# Designing a minibinder against spore protein YabP

Target, spore protein YabP from Bacillota: MSENKLSLKPQNITLQDRERLNITGVNNVDSYNDTTIILSTIKGGLNIKGENLNISKLNLDDGSLKISGTINSLTYISKEGAPKNLLERLFK

Starting binder: MSKELREFRRWLFREQRKTNRRILNELAKENPDYEYLAKIMEDKTPFLEKLLEDFMKEAERKGFDPKSVNKIETHILIWINKLKEGRELVAMLQ

A model of the two together, with the target as the first chain:
Amino acid sequence: MSENKLSLKPQNITLQDRERLNITGVNNVDSYNDTTIILSTIKGGLNIKGENLNISKLNLDDGSLKISGTINSLTYISKEGAPKNLLERLFK
Amino acid sequence: MSKELREFRRWLFREQRKTNRRILNELAKENPDYEYLAKIMEDKTPFLEKLLEDFMKEAERKGFDPKSVNKIETHILIWINKLKEGRELVAMLQ
Repeated sequence: MSENKLSLKPQNITLQDRERLNITGVNNVDSYNDTTIILSTIKGGLNIKGENLNISKLNLDDGSLKISGTINSLTYISKEGAPKNLLERLFK
Repeated sequence: MSKELREFRRWLFREQRKTNRRILNELAKENPDYEYLAKIMEDKTPFLEKLLEDFMKEAERKGFDPKSVNKIETHILIWINKLKEGRELVAMLQ
């Protein structure tokens, strides 16, 4: 019997006061430091730039992520490439 | 951060660098052994899941600084997920 799955629900991004960023649909955190966080998401790569960035809560089972700090930009990027190239990026 | 926690973090980062280097070195070969790569990822994942569980219990028991605990927990969770996604990508290449 089919389940009522939410796997196709939209990705949501909520930014409060330019300081609290909540993101759903996160597959992985590709890299992070206090000025840059790069995510793999169900809608592609997401490059987050800011200051004093911190991952305050991470739940990769449901794909949710909370970031605190000052947010300067969010940029979607295409994640293209053969599986071997994607593997290299995961462990670089 | 306590000396014990700093030493654990230093060890953890060193282990991650060693594991990632093994993976990247194999991927750089003309004919990578994808079964070997799959095994690294499959073996390391449950080890890290147990390590995280044990770390969180020890951190609660000893009352380690919550911010430092969160950073280490986040680091381990991200590493586990990278191994799981890597395993899926390797399956595409096998």

All structures and outcomes described here are computed predictions of the binding interface, not measurements.

## Trial 1: N70Q and T74I

Together, N70Q and T74I in the binder's third helix give a predicted gain and become the template, the design that further replacements build on. Position 70 shifts its hydrogen bond from the backbone of target I55 to that of S56. T74 touched only target I55, whereas the larger, nonpolar I74 also reaches K57 and L58. This trial alone cannot apportion the credit.

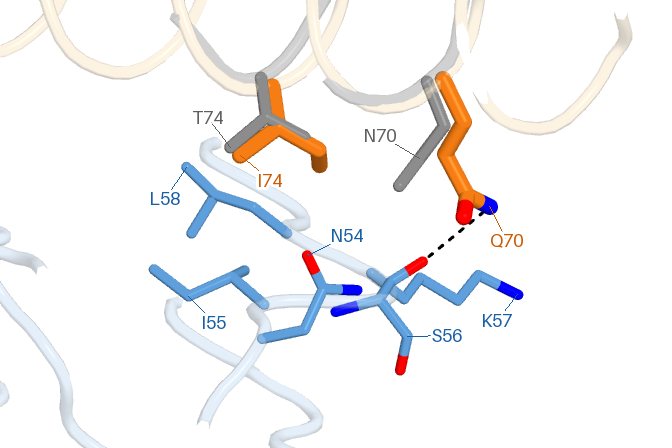
N70Q and T74I beside target N54 to L58, with old side chains gray, new ones orange and target residues blue. These views use one predicted model apiece and draw its polar contacts as dashes; the description keeps to bonds found in a majority of the models.

## Trial 2: L24I

L24I, in the first helix, leaves the modelled interaction about the same, so the template stands. Both isomers rest against target E88, F91 and K92, suggesting that the position of the branch matters little.

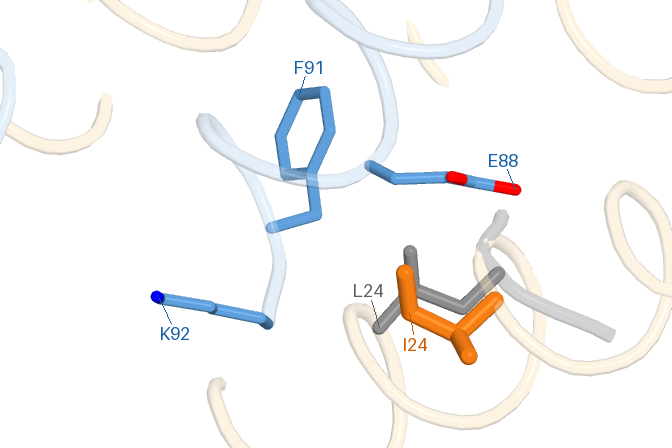
L24I with target E88, F91 and K92.

## Trial 3: Q70N

With Q70N, the modelled interaction gets stronger, and this design becomes the template. The shorter amide gives up the bond to target S56 and only grazes the strand, but binder K71 now hydrogen-bonds to target N54, and I74 reaches target Y32. Asparagine may let its neighbours settle better. Since T74I is now the only difference from the start, it accounts for the net gain so far.

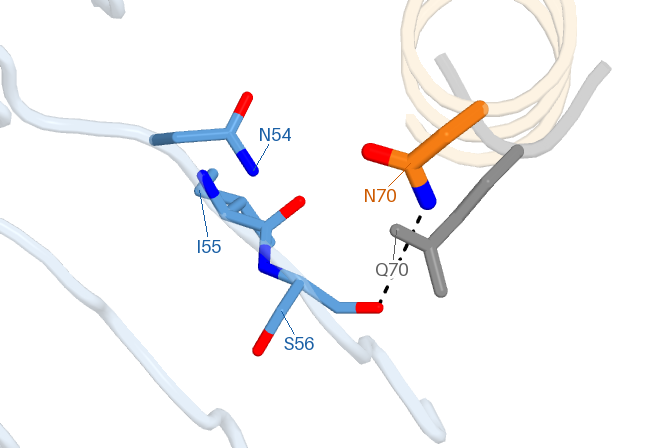
Q70N with target N54, I55 and S56.

## Trial 4: A28D

A28D, in the first helix, makes no appreciable difference to the prediction and is not kept. Neither side chain holds a lasting contact with the target, which probably explains why the added charge is tolerated.

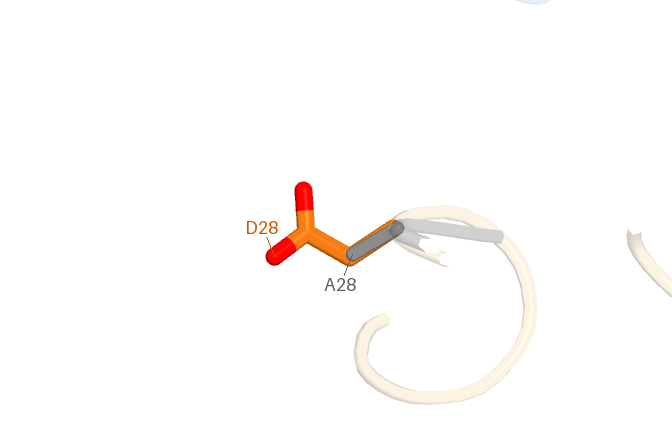
A28D, with no target residue near enough to be drawn.

## Trial 5: L24I and L77R

Pairing L24I with the third-helix replacement L77R brings a predicted loss, and the template stays. I24 keeps the leucine's contacts, while R77, like L77, only skims target L58 and L60. L24I was neutral on an earlier template, so arginine is the likelier cause, perhaps because its charge sits poorly beside these leucines.

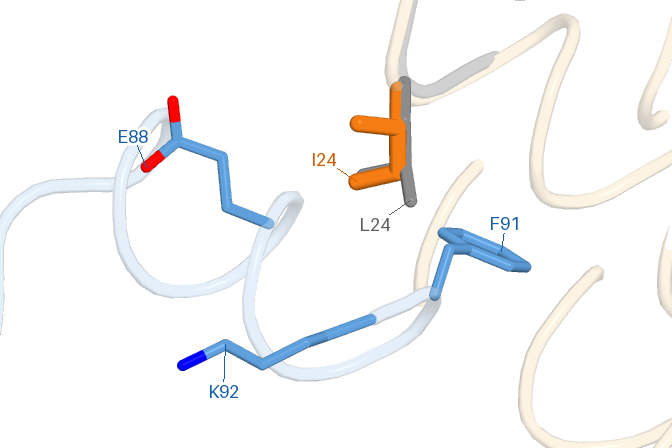
L24I with target E88, F91 and K92.

## Trial 6: L24R

The prediction holds roughly level with L24R, which is set aside. Arginine loses the contact with target E88 but still lies against F91 and K92, and it hydrogen-bonds to their backbones. The new bonds may simply offset the lost packing.

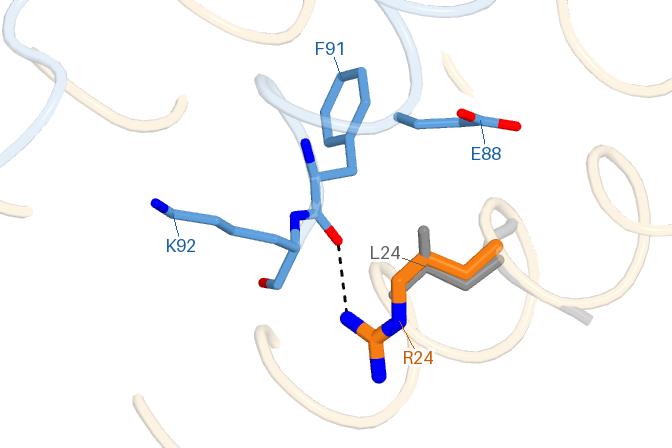
L24R with target E88, F91 and K92.

## Trial 7: E85V

E85V, in the third helix, strengthens the modelled interaction and joins the template. Both side chains touch target L90, but valine offers that leucine a nonpolar partner in place of a carboxylate, a plausible source of the gain. Binder L77 also settles against target L58 and L60, while N81 loses its packing against target N28.

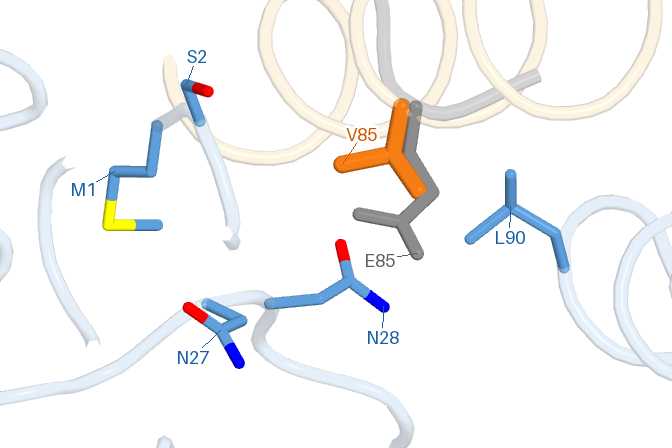
E85V with target M1, S2, N27, N28 and L90.

## Trial 8: L27V and P32R

L27V in the first helix and P32R in the following loop yield a predicted gain, and both are carried forward. V27 stays against target L87 and E88, though its backbone no longer bonds to K84. R32 lies against target K84, which proline hardly reached, despite bringing like charges together. Farther away, binder N70 trades a bond to the target I55 backbone for bonds to N54 and the S56 backbone. These mixed changes do not clearly explain the gain, and neither replacement is tested alone.

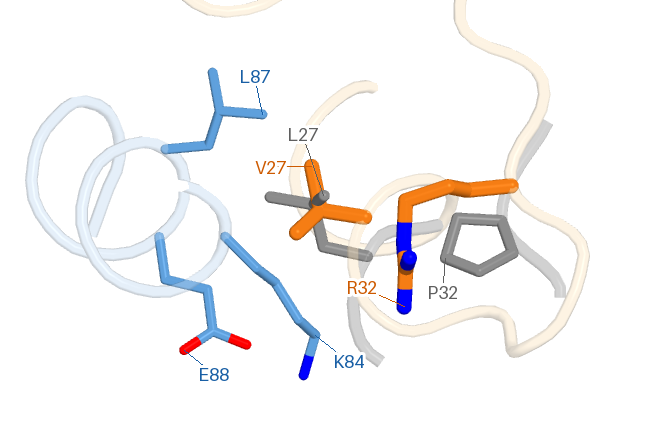
L27V and P32R with target K84, L87 and E88.

## Trial 9: L24K and L77V

The modelled interaction gets much weaker with L24K and L77V, so both are dropped. K24 loses target E88, and the shorter V77 keeps target L58 but loses L60. Binder N20 also loses its bond to the target F91 backbone, and N70 returns to its earlier bonding. Position 24 tolerated arginine, which casts some suspicion on V77, but either replacement could be responsible.

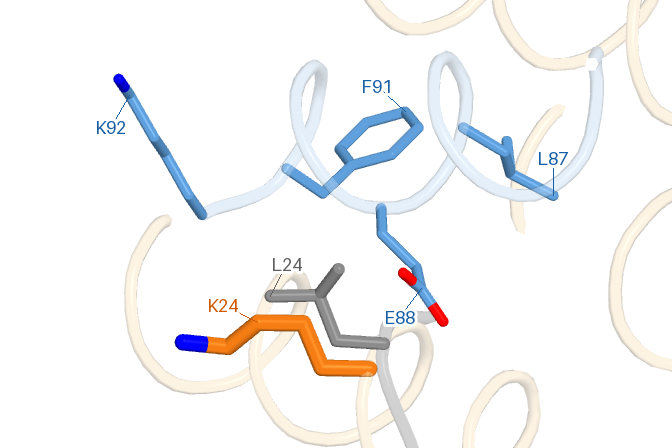
L24K with target L87, E88, F91 and K92.

## Trial 10: N70S

A predicted loss follows N70S, and the template keeps asparagine. Serine only brushes target S56, forming neither the bond to its backbone nor the bond to N54. Binder L77 and I80 also lose contact with target L58 and L60, respectively. Serine seems too short to hold this stretch in place.

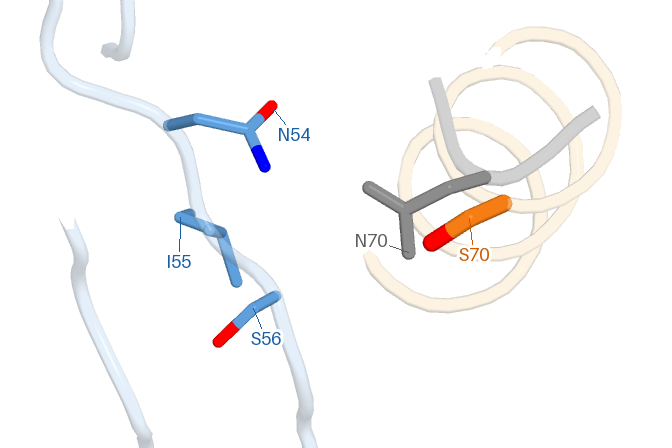
N70S with target N54, I55 and S56.

## Trial 11: E88R

Reversing a charge in the binder's third helix with E88R has little predicted effect and is not adopted. Either residue makes only glancing contact with the target's N-terminus. Binder R32 moves off target K84 without evident cost, hinting that this contact contributes little.

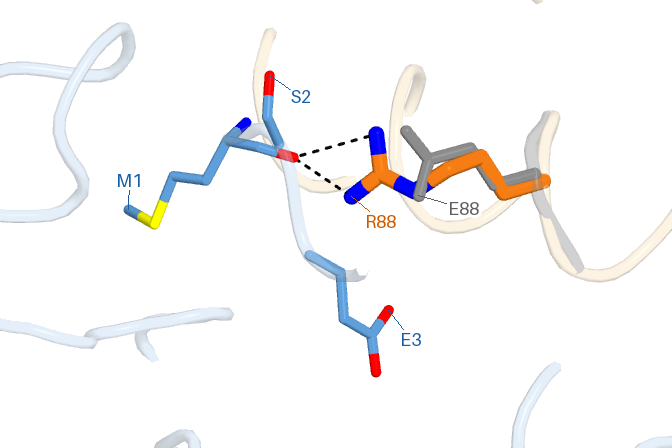
Binder E88R with target M1, S2 and E3.

## Trial 12: N70I and K82N

Combining N70I and K82N, both in the third helix, causes a large predicted loss, and the template is unchanged. Isoleucine cannot form the side-chain hydrogen bonds of N70 and only skims target I55 to L58. N82 keeps its contact with target L90 and adds a bond to its backbone, but binder L77 and I80 come away from the target's L58 and L60 patch. The pattern resembles N70S, although K82N may share the blame.

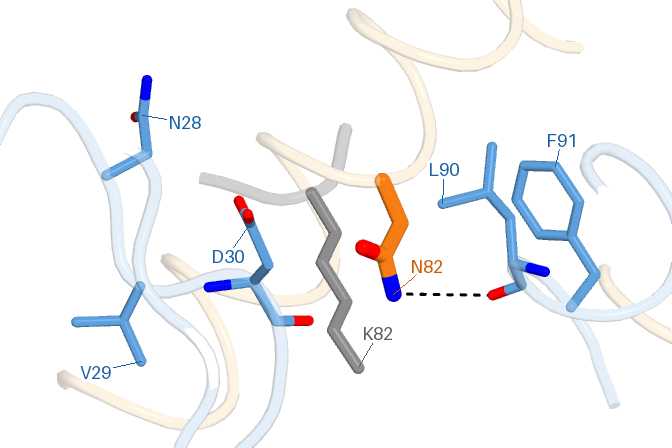
K82N with target N28, V29, D30, L90 and F91.

## Trial 13: M41R and V85I

M41R in the second helix, made with V85I in the third, leaves the modelled interaction far weaker, and neither is kept. Methionine lay against the ring of target F91, while arginine finds no stable partner. I85 retains target L90 and adds N28, and binder N70 again reverts to bonding with the target I55 backbone. Losing a nonpolar neighbour of F91 is a plausible cause, but the replacements are not tested separately.

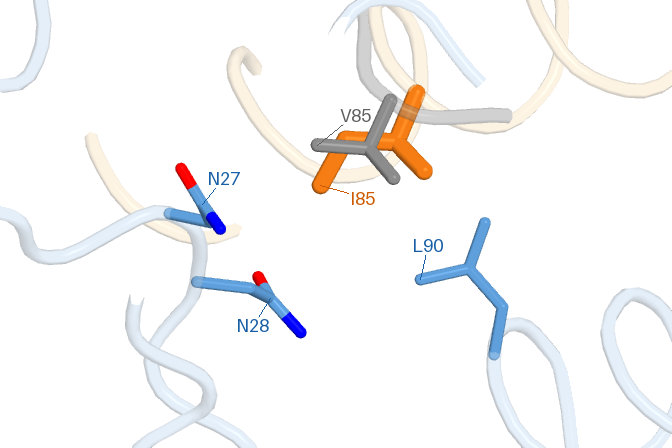
V85I with target N27, N28 and L90.

## Trial 14: I23V and E88D

Shortening side chains in the first and third helices with I23V and E88D produces no clear predicted change, so the template remains. V23 still reaches target F91, and D88 gives up only a faint contact with the target's N-terminus. Both positions appear to tolerate this trimming.

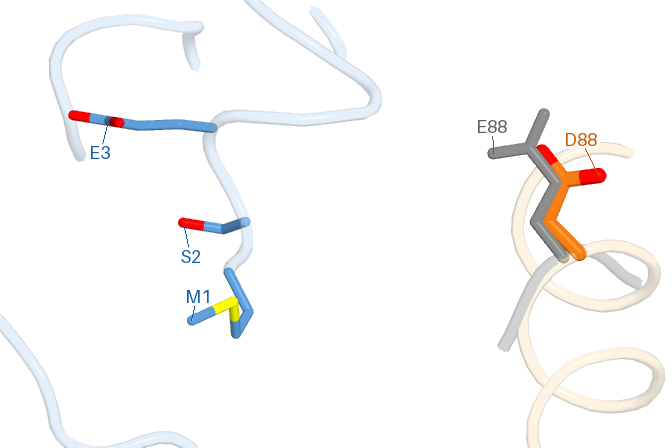
Binder E88D with target M1, S2 and E3.

## Trial 15: I74L

I74L comes out about even in the prediction, and isoleucine stays. Leucine keeps target Y32 and I55 but loses K57, suggesting that nonpolar bulk matters more than exact shape. Binder N70 loses its bonds to target N54 and S56, while N81 gains one to the target V26 backbone, so the N70 bonds alone evidently do not decide the outcome.

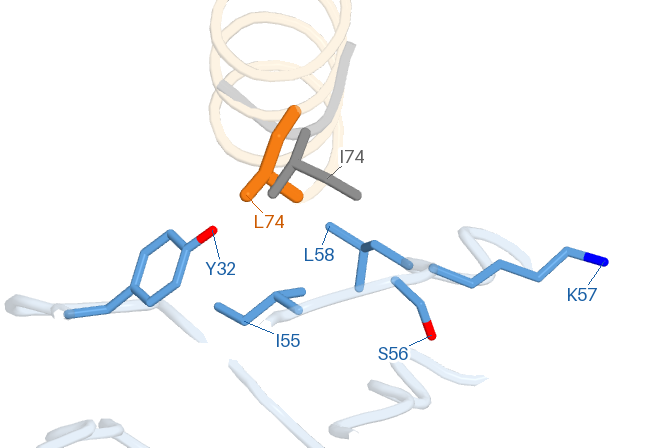
I74L with target Y32 and I55 to L58.

## Trial 16: M41V and N81W

With M41V and the third-helix replacement N81W, the modelled interaction gets weaker, and both are discarded. V41 falls short of target F91. W81 retains the bond to the target N27 backbone and spreads across V26 to V29, L58, L60, G63 and L65. A wider footprint thus does not guarantee a gain. The lost F91 contact may outweigh it, or tryptophan may itself fit poorly.

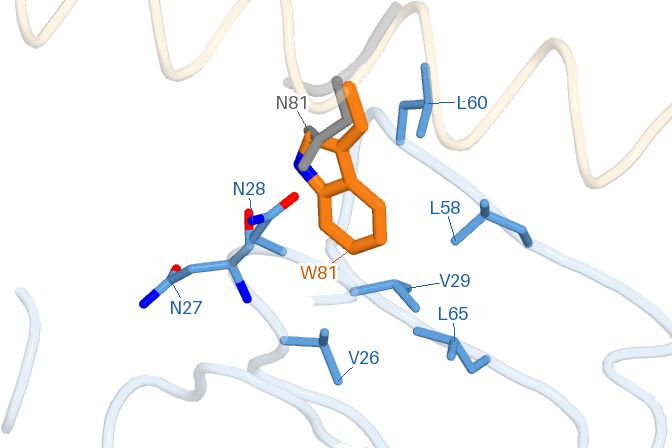
N81W with target V26 to V29, L58, L60 and L65.

## What YabP wants from a binder

The best design is the template from trial 8, carrying L27V, P32R, T74I and E85V. Its predicted interaction is far stronger than the starting binder's, and its interface is modelled with confidence.

Final binder: MSKELREFRRWLFREQRKTNRRILNEVAKENRDYEYLAKIMEDKTPFLEKLLEDFMKEAERKGFDPKSVNKIEIHILIWINKLKVGRELVAMLQ

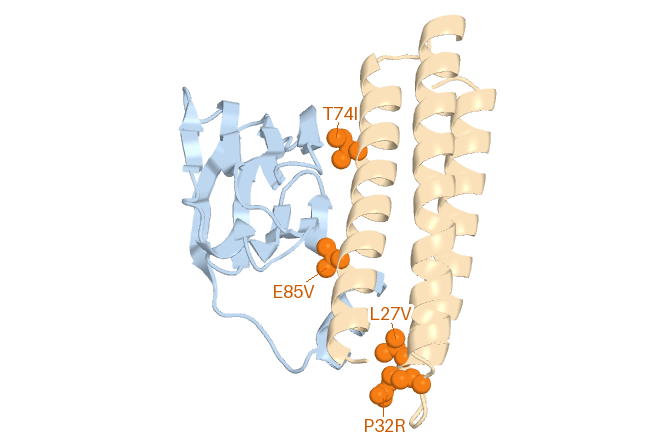
The final complex, with the target pale blue, the binder pale orange and side chains that differ from the start as orange spheres.

Along the target's C-terminal helix, the predictions favor mostly nonpolar cover. Binder I23, L24, M41 and L83 surround target F91, whose backbone bonds to binder N20. Binder V27, L89, V90 and L93 cover target P83, L86 and L87, and valine suits target L90 better than glutamate does at binder position 85.

Along the target's strands, they favor isoleucine or leucine at binder position 74, against target Y32 and I55, and leucine at 77, against target L58 and L60. Polar contacts flank this patch: asparagine is the preferred residue among those tried at 70, and binder N81 bonds to the target N27 backbone.

The predictions argue against glutamine or serine at 70. Less certainly, because these came in pairs, they also disfavor isoleucine at 70, arginine or valine at 41 or 77, and the partner replacements L24K, K82N, V85I and N81W. Binder positions 28 and 88, at the margins, accept changes in charge with little predicted effect.